# Mutations in a nanobody against AA9 family lytic polysaccharide monooxygenase A

The nanobody covers a patch of loops on AA9 family lytic polysaccharide monooxygenase A. One loop presents a largely hydrophobic run of tyrosine, tryptophan, proline and isoleucine, while its neighbours offer small polar side chains and backbone groups. All structures and outcomes here come from computation, and no affinity has been measured.

Target sequence: MKLTTSVALLAAAGAQAHYTFPQTDINGQLSGEWVTIRETTNHYSHGPVTDVTSDQIRCYELNPGTPAPQIATVQAGGTVTFTVDPSIQHPGPLQFYMAKAPSGQTAATFQGTGNVWFKIYEDGPSGLGTSNITWPSSGKTEVSVKIPSCIAPGDYLLRVEHIALHSASTVGGAQFYLACAQLTVTGGTGTLNTGELVAFPGAYSATDPGILFQLYWPIPTSYTNPGPAPVSC

Starting nanobody: QVQLVESGGGLVQPGGSLRLSCAASGSSIRTYFVGWYRQAPGEQRESVASMNPKGETSYADSVKGRFTISRDNAKNTVALQMNSLKPEDTAVYYCHAFIITEDGADEYWGQGTQVTVSS

Numbering is sequential along each chain and follows no antibody scheme. Initially, target Trp217 meets binder Phe33 in CDR1 and Ser50 and Asn52 in CDR2. Target Tyr216 meets Phe98, Ile100 and Ala105 in CDR3. Framework residues Tyr37, Arg45 and Trp109 gather around target Ser131.

Every mutation is in the nanobody. Each candidate is built from and compared with the current lead, which at first is the starting design.

## Phe33 to Trp

Tryptophan at this CDR1 position is predicted to bind worse. Phe33 rests against target Trp217, whereas the candidate cannot be placed reliably. The larger indole may not fit the space that a phenyl ring occupies.

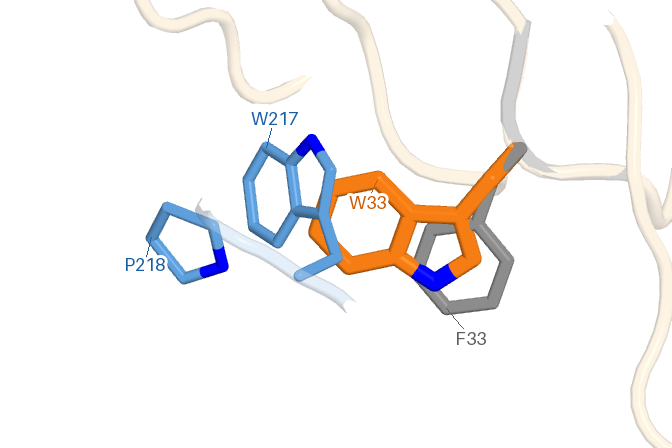
Phe33 to Trp is overlaid on the earlier pose beside target Trp217 and Pro218, with the old side chain gray, the new orange and target residues blue. The close-ups each come from a single predicted structure, whose polar contacts are dashed; some don't hold up in repeat predictions, and the text doesn't count them.

## Phe98 to Arg

With arginine here in CDR3, the modelled interaction gets weaker. Phe98 lies against target Tyr216, but the arginine's contacts are uncertain. A flexible, charged side chain is probably a poor substitute for ring-to-ring packing.

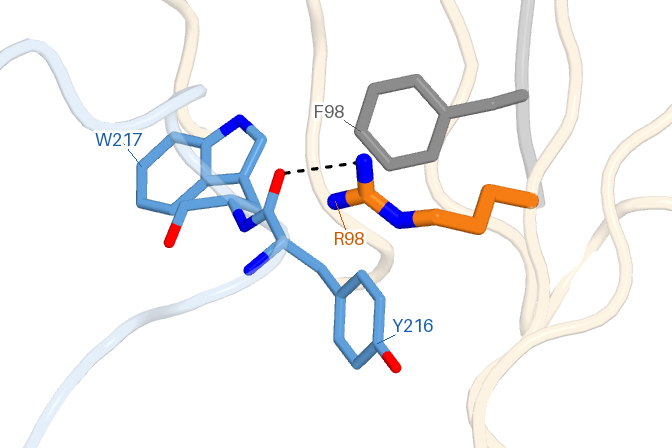
Phe98 to Arg is shown with target Tyr216 and Trp217.

## Glu102 to Ser and Asp103 to Tyr

This CDR3 pair ranks about the same and is not kept. In the current lead, Glu102 makes a backbone hydrogen bond with target Ser167, and Asp103 grazes target His90 and His166. Both negative charges disappear, but without a dependable pose the contacts cannot explain the even result.

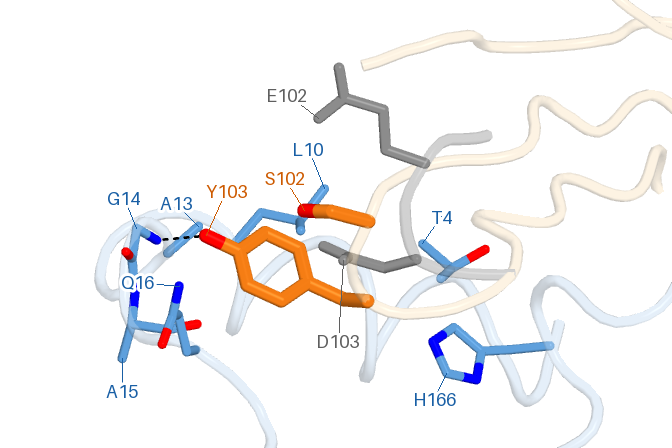
Glu102 to Ser and Asp103 to Tyr appear with target residues including Gln16 and His166.

## Met51 to Val and Ser58 to Tyr

Together these CDR2 mutations rank better, and the candidate becomes the current lead. Ser58 only brushes target Trp217 and Pro218, while Tyr58 packs against both and reaches Ile219. Val51, like the methionine, has marginal contact with Trp217.

The pose also shifts, adding framework hydrogen bonds from Gln44 to target Thr130 and between the backbones of Ser47 and target Gly129. A broad ring covering the hydrophobic loop plausibly explains the gain, although neither mutation is tested alone.

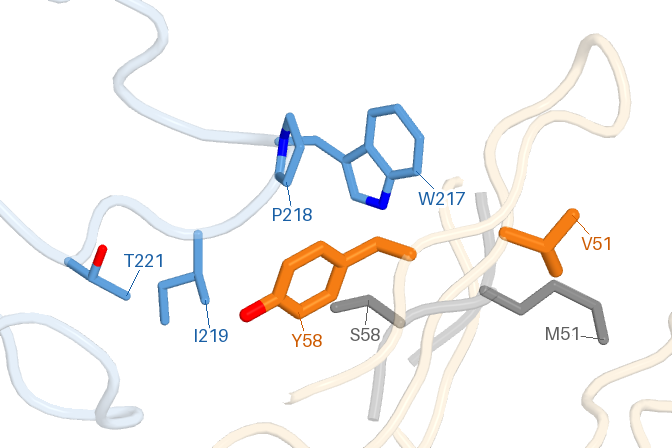
Met51 to Val and Ser58 to Tyr are shown with target Trp217, Pro218, Ile219 and Thr221.

## Thr57 to Glu, Phe98 to Leu and Gly104 to Arg

Predicted binding is far worse for this combination. In the current lead, Phe98 contacts both target Tyr216 and Trp217, while Thr57 in CDR2 skims Trp217 and Gly104 in CDR3 skims Tyr216. The new arrangement is uncertain, and either the lost ring or the added charges could contribute.

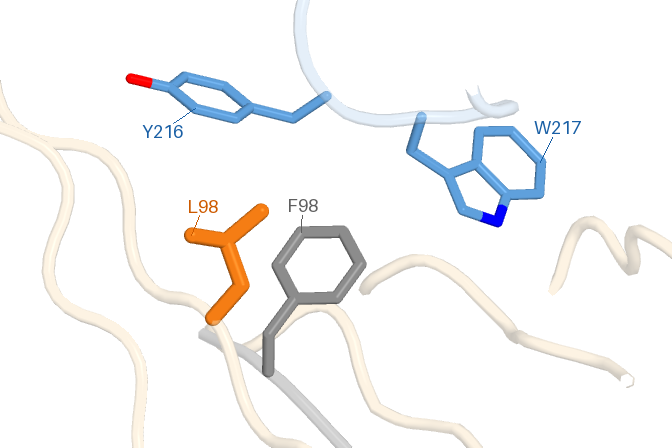
Phe98 to Leu appears beside target Tyr216 and Trp217.

## Gly104 to Ser and Asp106 to Asn

These CDR3 mutations rank far worse. Gly104 lightly touches target Tyr216, Asp106 has no consistent partner, and the candidate yields no trustworthy pose. Glycine may permit a loop shape that serine disfavors, though the pair does not isolate that effect.

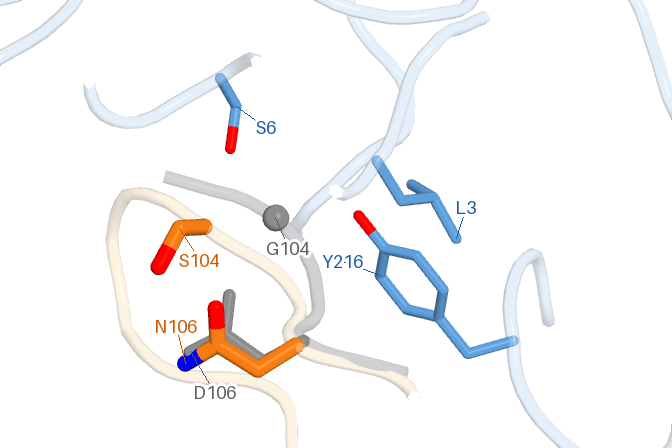
Gly104 to Ser and Asp106 to Asn are overlaid on the earlier pose with target Leu3, Ser6 and Tyr216.

## Glu107 to His

The modelled interaction gets stronger with histidine at this CDR3 position, and the mutation is carried forward. Neither side chain contacts the target consistently, so direct contacts do not explain the gain. An indirect effect of removing the negative charge is possible.

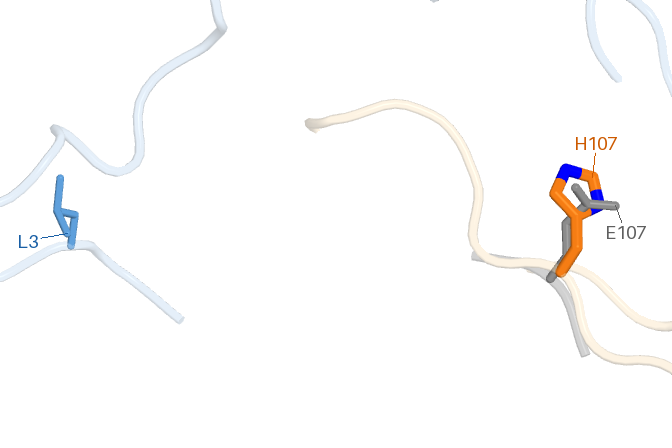
Glu107 to His is shown with target Leu3.

## Tyr58 to Leu and Ala105 to Ser

This candidate is predicted to bind far worse. Tyr58 covers target Trp217, Pro218 and Ile219, and Ala105 sits against target Tyr216, but their replacements cannot be located with confidence. Leucine lacks the flat ring and serine brings a hydroxyl to a nonpolar contact, so either could be responsible.

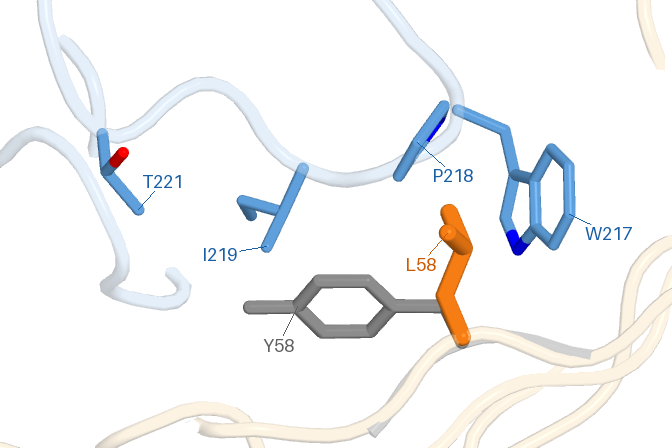
Tyr58 to Leu is overlaid on the earlier pose near target Trp217, Pro218 and Ile219.

## Asn52 to His, Ile100 to Leu and Glu102 to Lys

The three mutations make the modelled interaction much weaker. Beforehand, Asn52 lies against target Trp217, Ile100 meets target Tyr216, and Glu102 just reaches target His166. The resulting pose is unclear. Extra bulk at position 52 and charge reversal at 102 are possible causes that this candidate cannot separate.

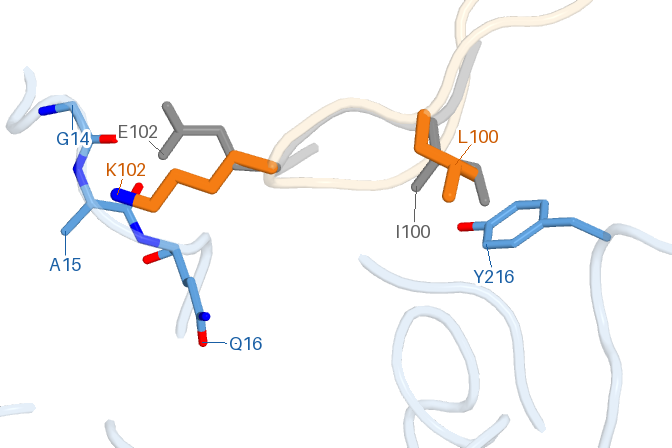
Ile100 to Leu and Glu102 to Lys are overlaid on the earlier pose with target Gly14, Ala15, Gln16 and Tyr216.

## Glu56 to His

Histidine at this CDR2 position ranks far worse. Glu56 makes only glancing contact with target Trp217, and the candidate has no reliable placement. So slight a contact does not account for so large a loss.

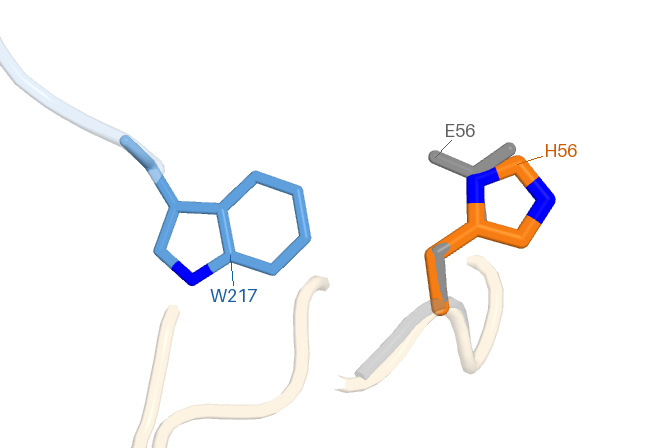
Glu56 to His is overlaid on the earlier pose beside target Trp217.

## Ser50 to Gly and Ile100 to Thr

Predicted binding worsens sharply with this pair. Ser50 hydrogen-bonds to target Trp217, and Ile100 gives target Tyr216 a nonpolar partner. The new contacts are unresolved, but glycine has no hydroxyl and threonine is smaller and more polar than isoleucine, so both interactions may suffer.

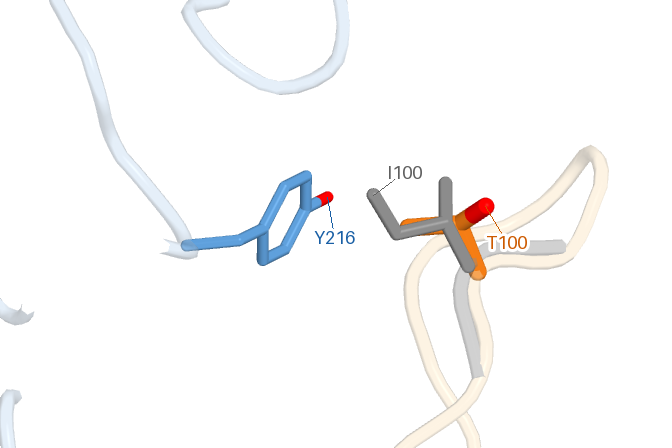
Ile100 to Thr is overlaid on the earlier pose beside target Tyr216.

## Phe98 to Asn

The asparagine candidate ranks far worse. It gives up the ring that spans target Tyr216 and Trp217, and no dependable pose emerges. As with arginine, a polar group seems unable to replace the aromatic surface.

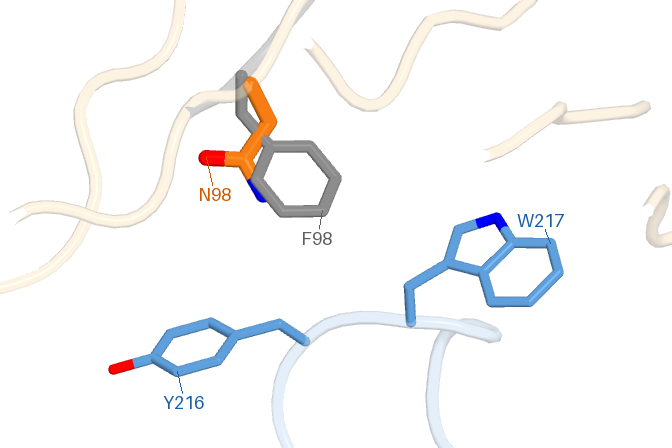
Phe98 to Asn is overlaid on the earlier pose with target Tyr216 and Trp217.

## Ile99 to Thr, Ile100 to Leu and Asp106 to Asn

This CDR3 combination is predicted to bind better and becomes the current lead. Leu100 preserves the packing against target Tyr216, while positions 99 and 106 lack persistent target contacts before and after. The contacts therefore leave the gain unexplained. Leu100 and Asn106 each appear in an earlier candidate that ranks far worse, showing that a poor combination need not rule out its individual members.

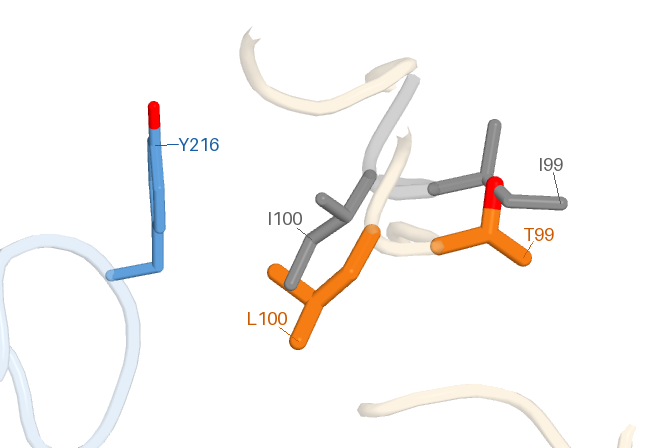
Ile99 to Thr and Ile100 to Leu are shown with target Tyr216.

## Asp103 to His and Ala105 to Val

Here the modelled interaction gets much weaker. Within CDR3, Asp103 brushes target His90, His166 and Tyr216, and Ala105 rests directly on Tyr216. The candidate's placement is doubtful. Branched valine may crowd the tyrosine, or histidine may disturb the edge of the interface.

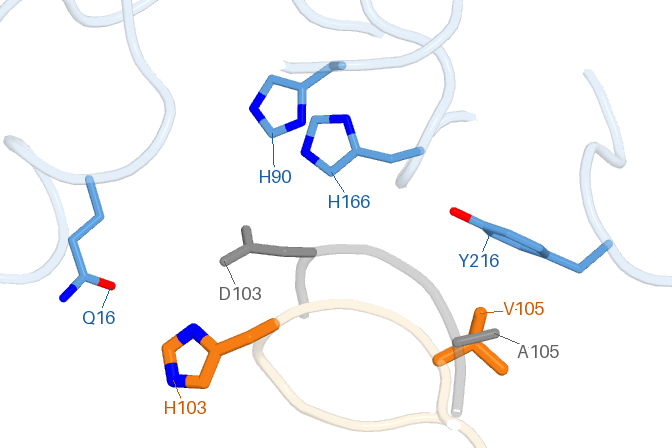
Asp103 to His and Ala105 to Val are overlaid on the earlier pose with target Gln16, His90, His166 and Tyr216.

## Asn52 to Tyr, Tyr58 to Leu and Leu100 to Val

This set ranks far worse. All three original residues press on the target's hydrophobic loop: Asn52 on Trp217, Tyr58 on Trp217 through Ile219, and Leu100 on Tyr216. No reliable new contacts emerge. Both candidates carrying Leu58 fare badly, which suggests a preference for the ring without isolating it.

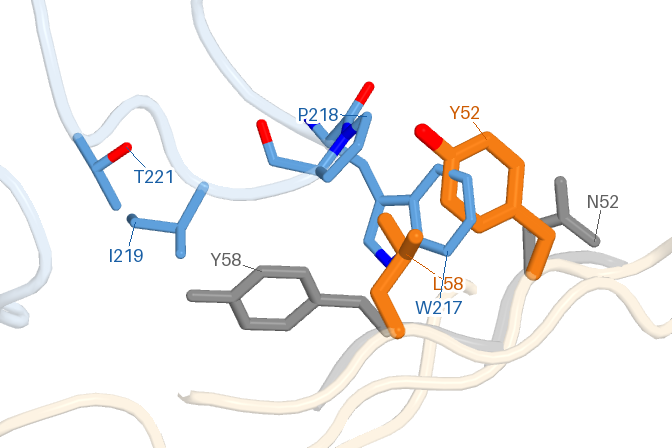
Asn52 to Tyr and Tyr58 to Leu are overlaid on the earlier pose near target Trp217, Pro218 and Ile219.

## Phe98 to Leu

On its own, leucine at this position is predicted to bind far worse. Phenylalanine packs against target Tyr216 and Trp217, whereas leucine scarcely reaches either. Alongside the arginine and asparagine results, this suggests that hydrophobicity is insufficient and that the ring's size and flat shape matter.

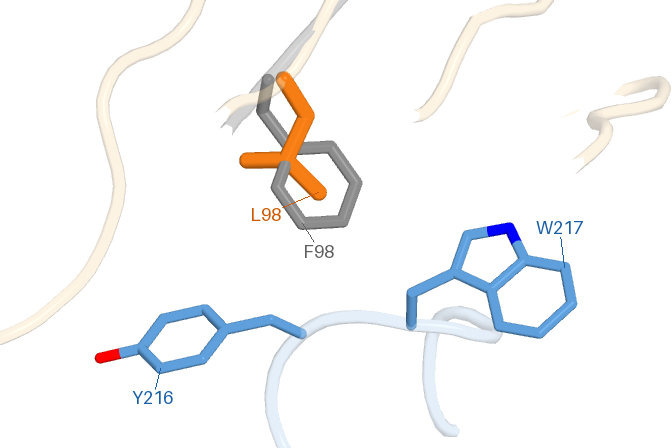
Phe98 to Leu is shown with target Tyr216 and Trp217.

## Ser50 to Lys

Lysine at this CDR2 position greatly weakens the modelled interaction. Ser50 forms a hydrogen bond with target Trp217, while the lysine's placement is uncertain. A long, charged chain probably fits poorly where a small hydroxyl approaches the indole.

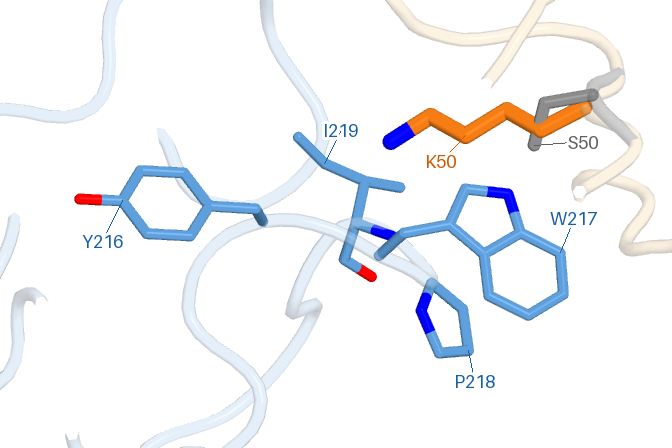
Ser50 to Lys is overlaid on the earlier pose with target Tyr216, Trp217, Pro218 and Ile219.

## The retained mutations

The best design combines Met51 to Val, Ser58 to Tyr, Ile99 to Thr, Ile100 to Leu, Asp106 to Asn and Glu107 to His. It ranks far better than the starting nanobody, and its interface is predicted with confidence.

Final nanobody: QVQLVESGGGLVQPGGSLRLSCAASGSSIRTYFVGWYRQAPGEQRESVASVNPKGETYYADSVKGRFTISRDNAKNTVALQMNSLKPEDTAVYYCHAFTLTEDGANHYWGQGTQVTVSS

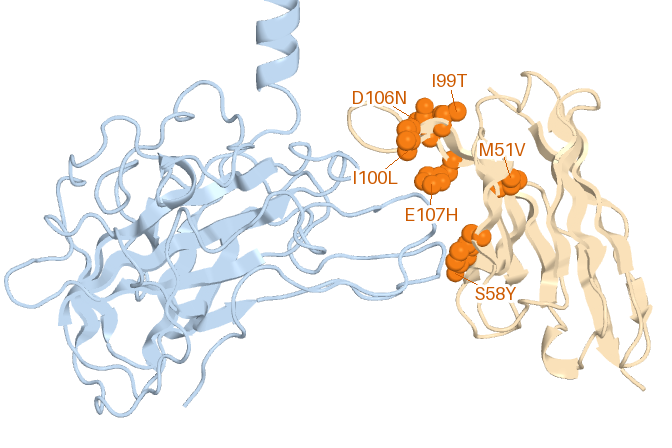
The final complex shows the target in pale blue and the binder in pale orange, with side chains that differ from the start as orange spheres.

The predictions favor a binder that closely surrounds target Tyr216 and Trp217. The clearest preference is for binder Phe98, whose ring meets both. Tyr216 also takes the aliphatic Leu100 and small Ala105, while Trp217 takes aromatic Phe33, compact Asn52 and a hydrogen bond from Ser50. Binder Tyr58 extends the aromatic cover to target Pro218 and Ile219.

Polar contacts complete the modelled interface. Binder Gln44, Arg45 and Ser47 hydrogen-bond to target Thr130, Ser131 and Gly129, respectively, largely through backbone groups. Binder Tyr37 and Trp109 pack around Ser131, and Glu102 makes a backbone hydrogen bond with target Ser167.

Single mutations argue against losing the ring at binder position 98, enlarging it at 33, or placing lysine at 50 or histidine at 56. Less directly, the combinations favor keeping an aromatic residue at 58 and very small residues at 104 and 105.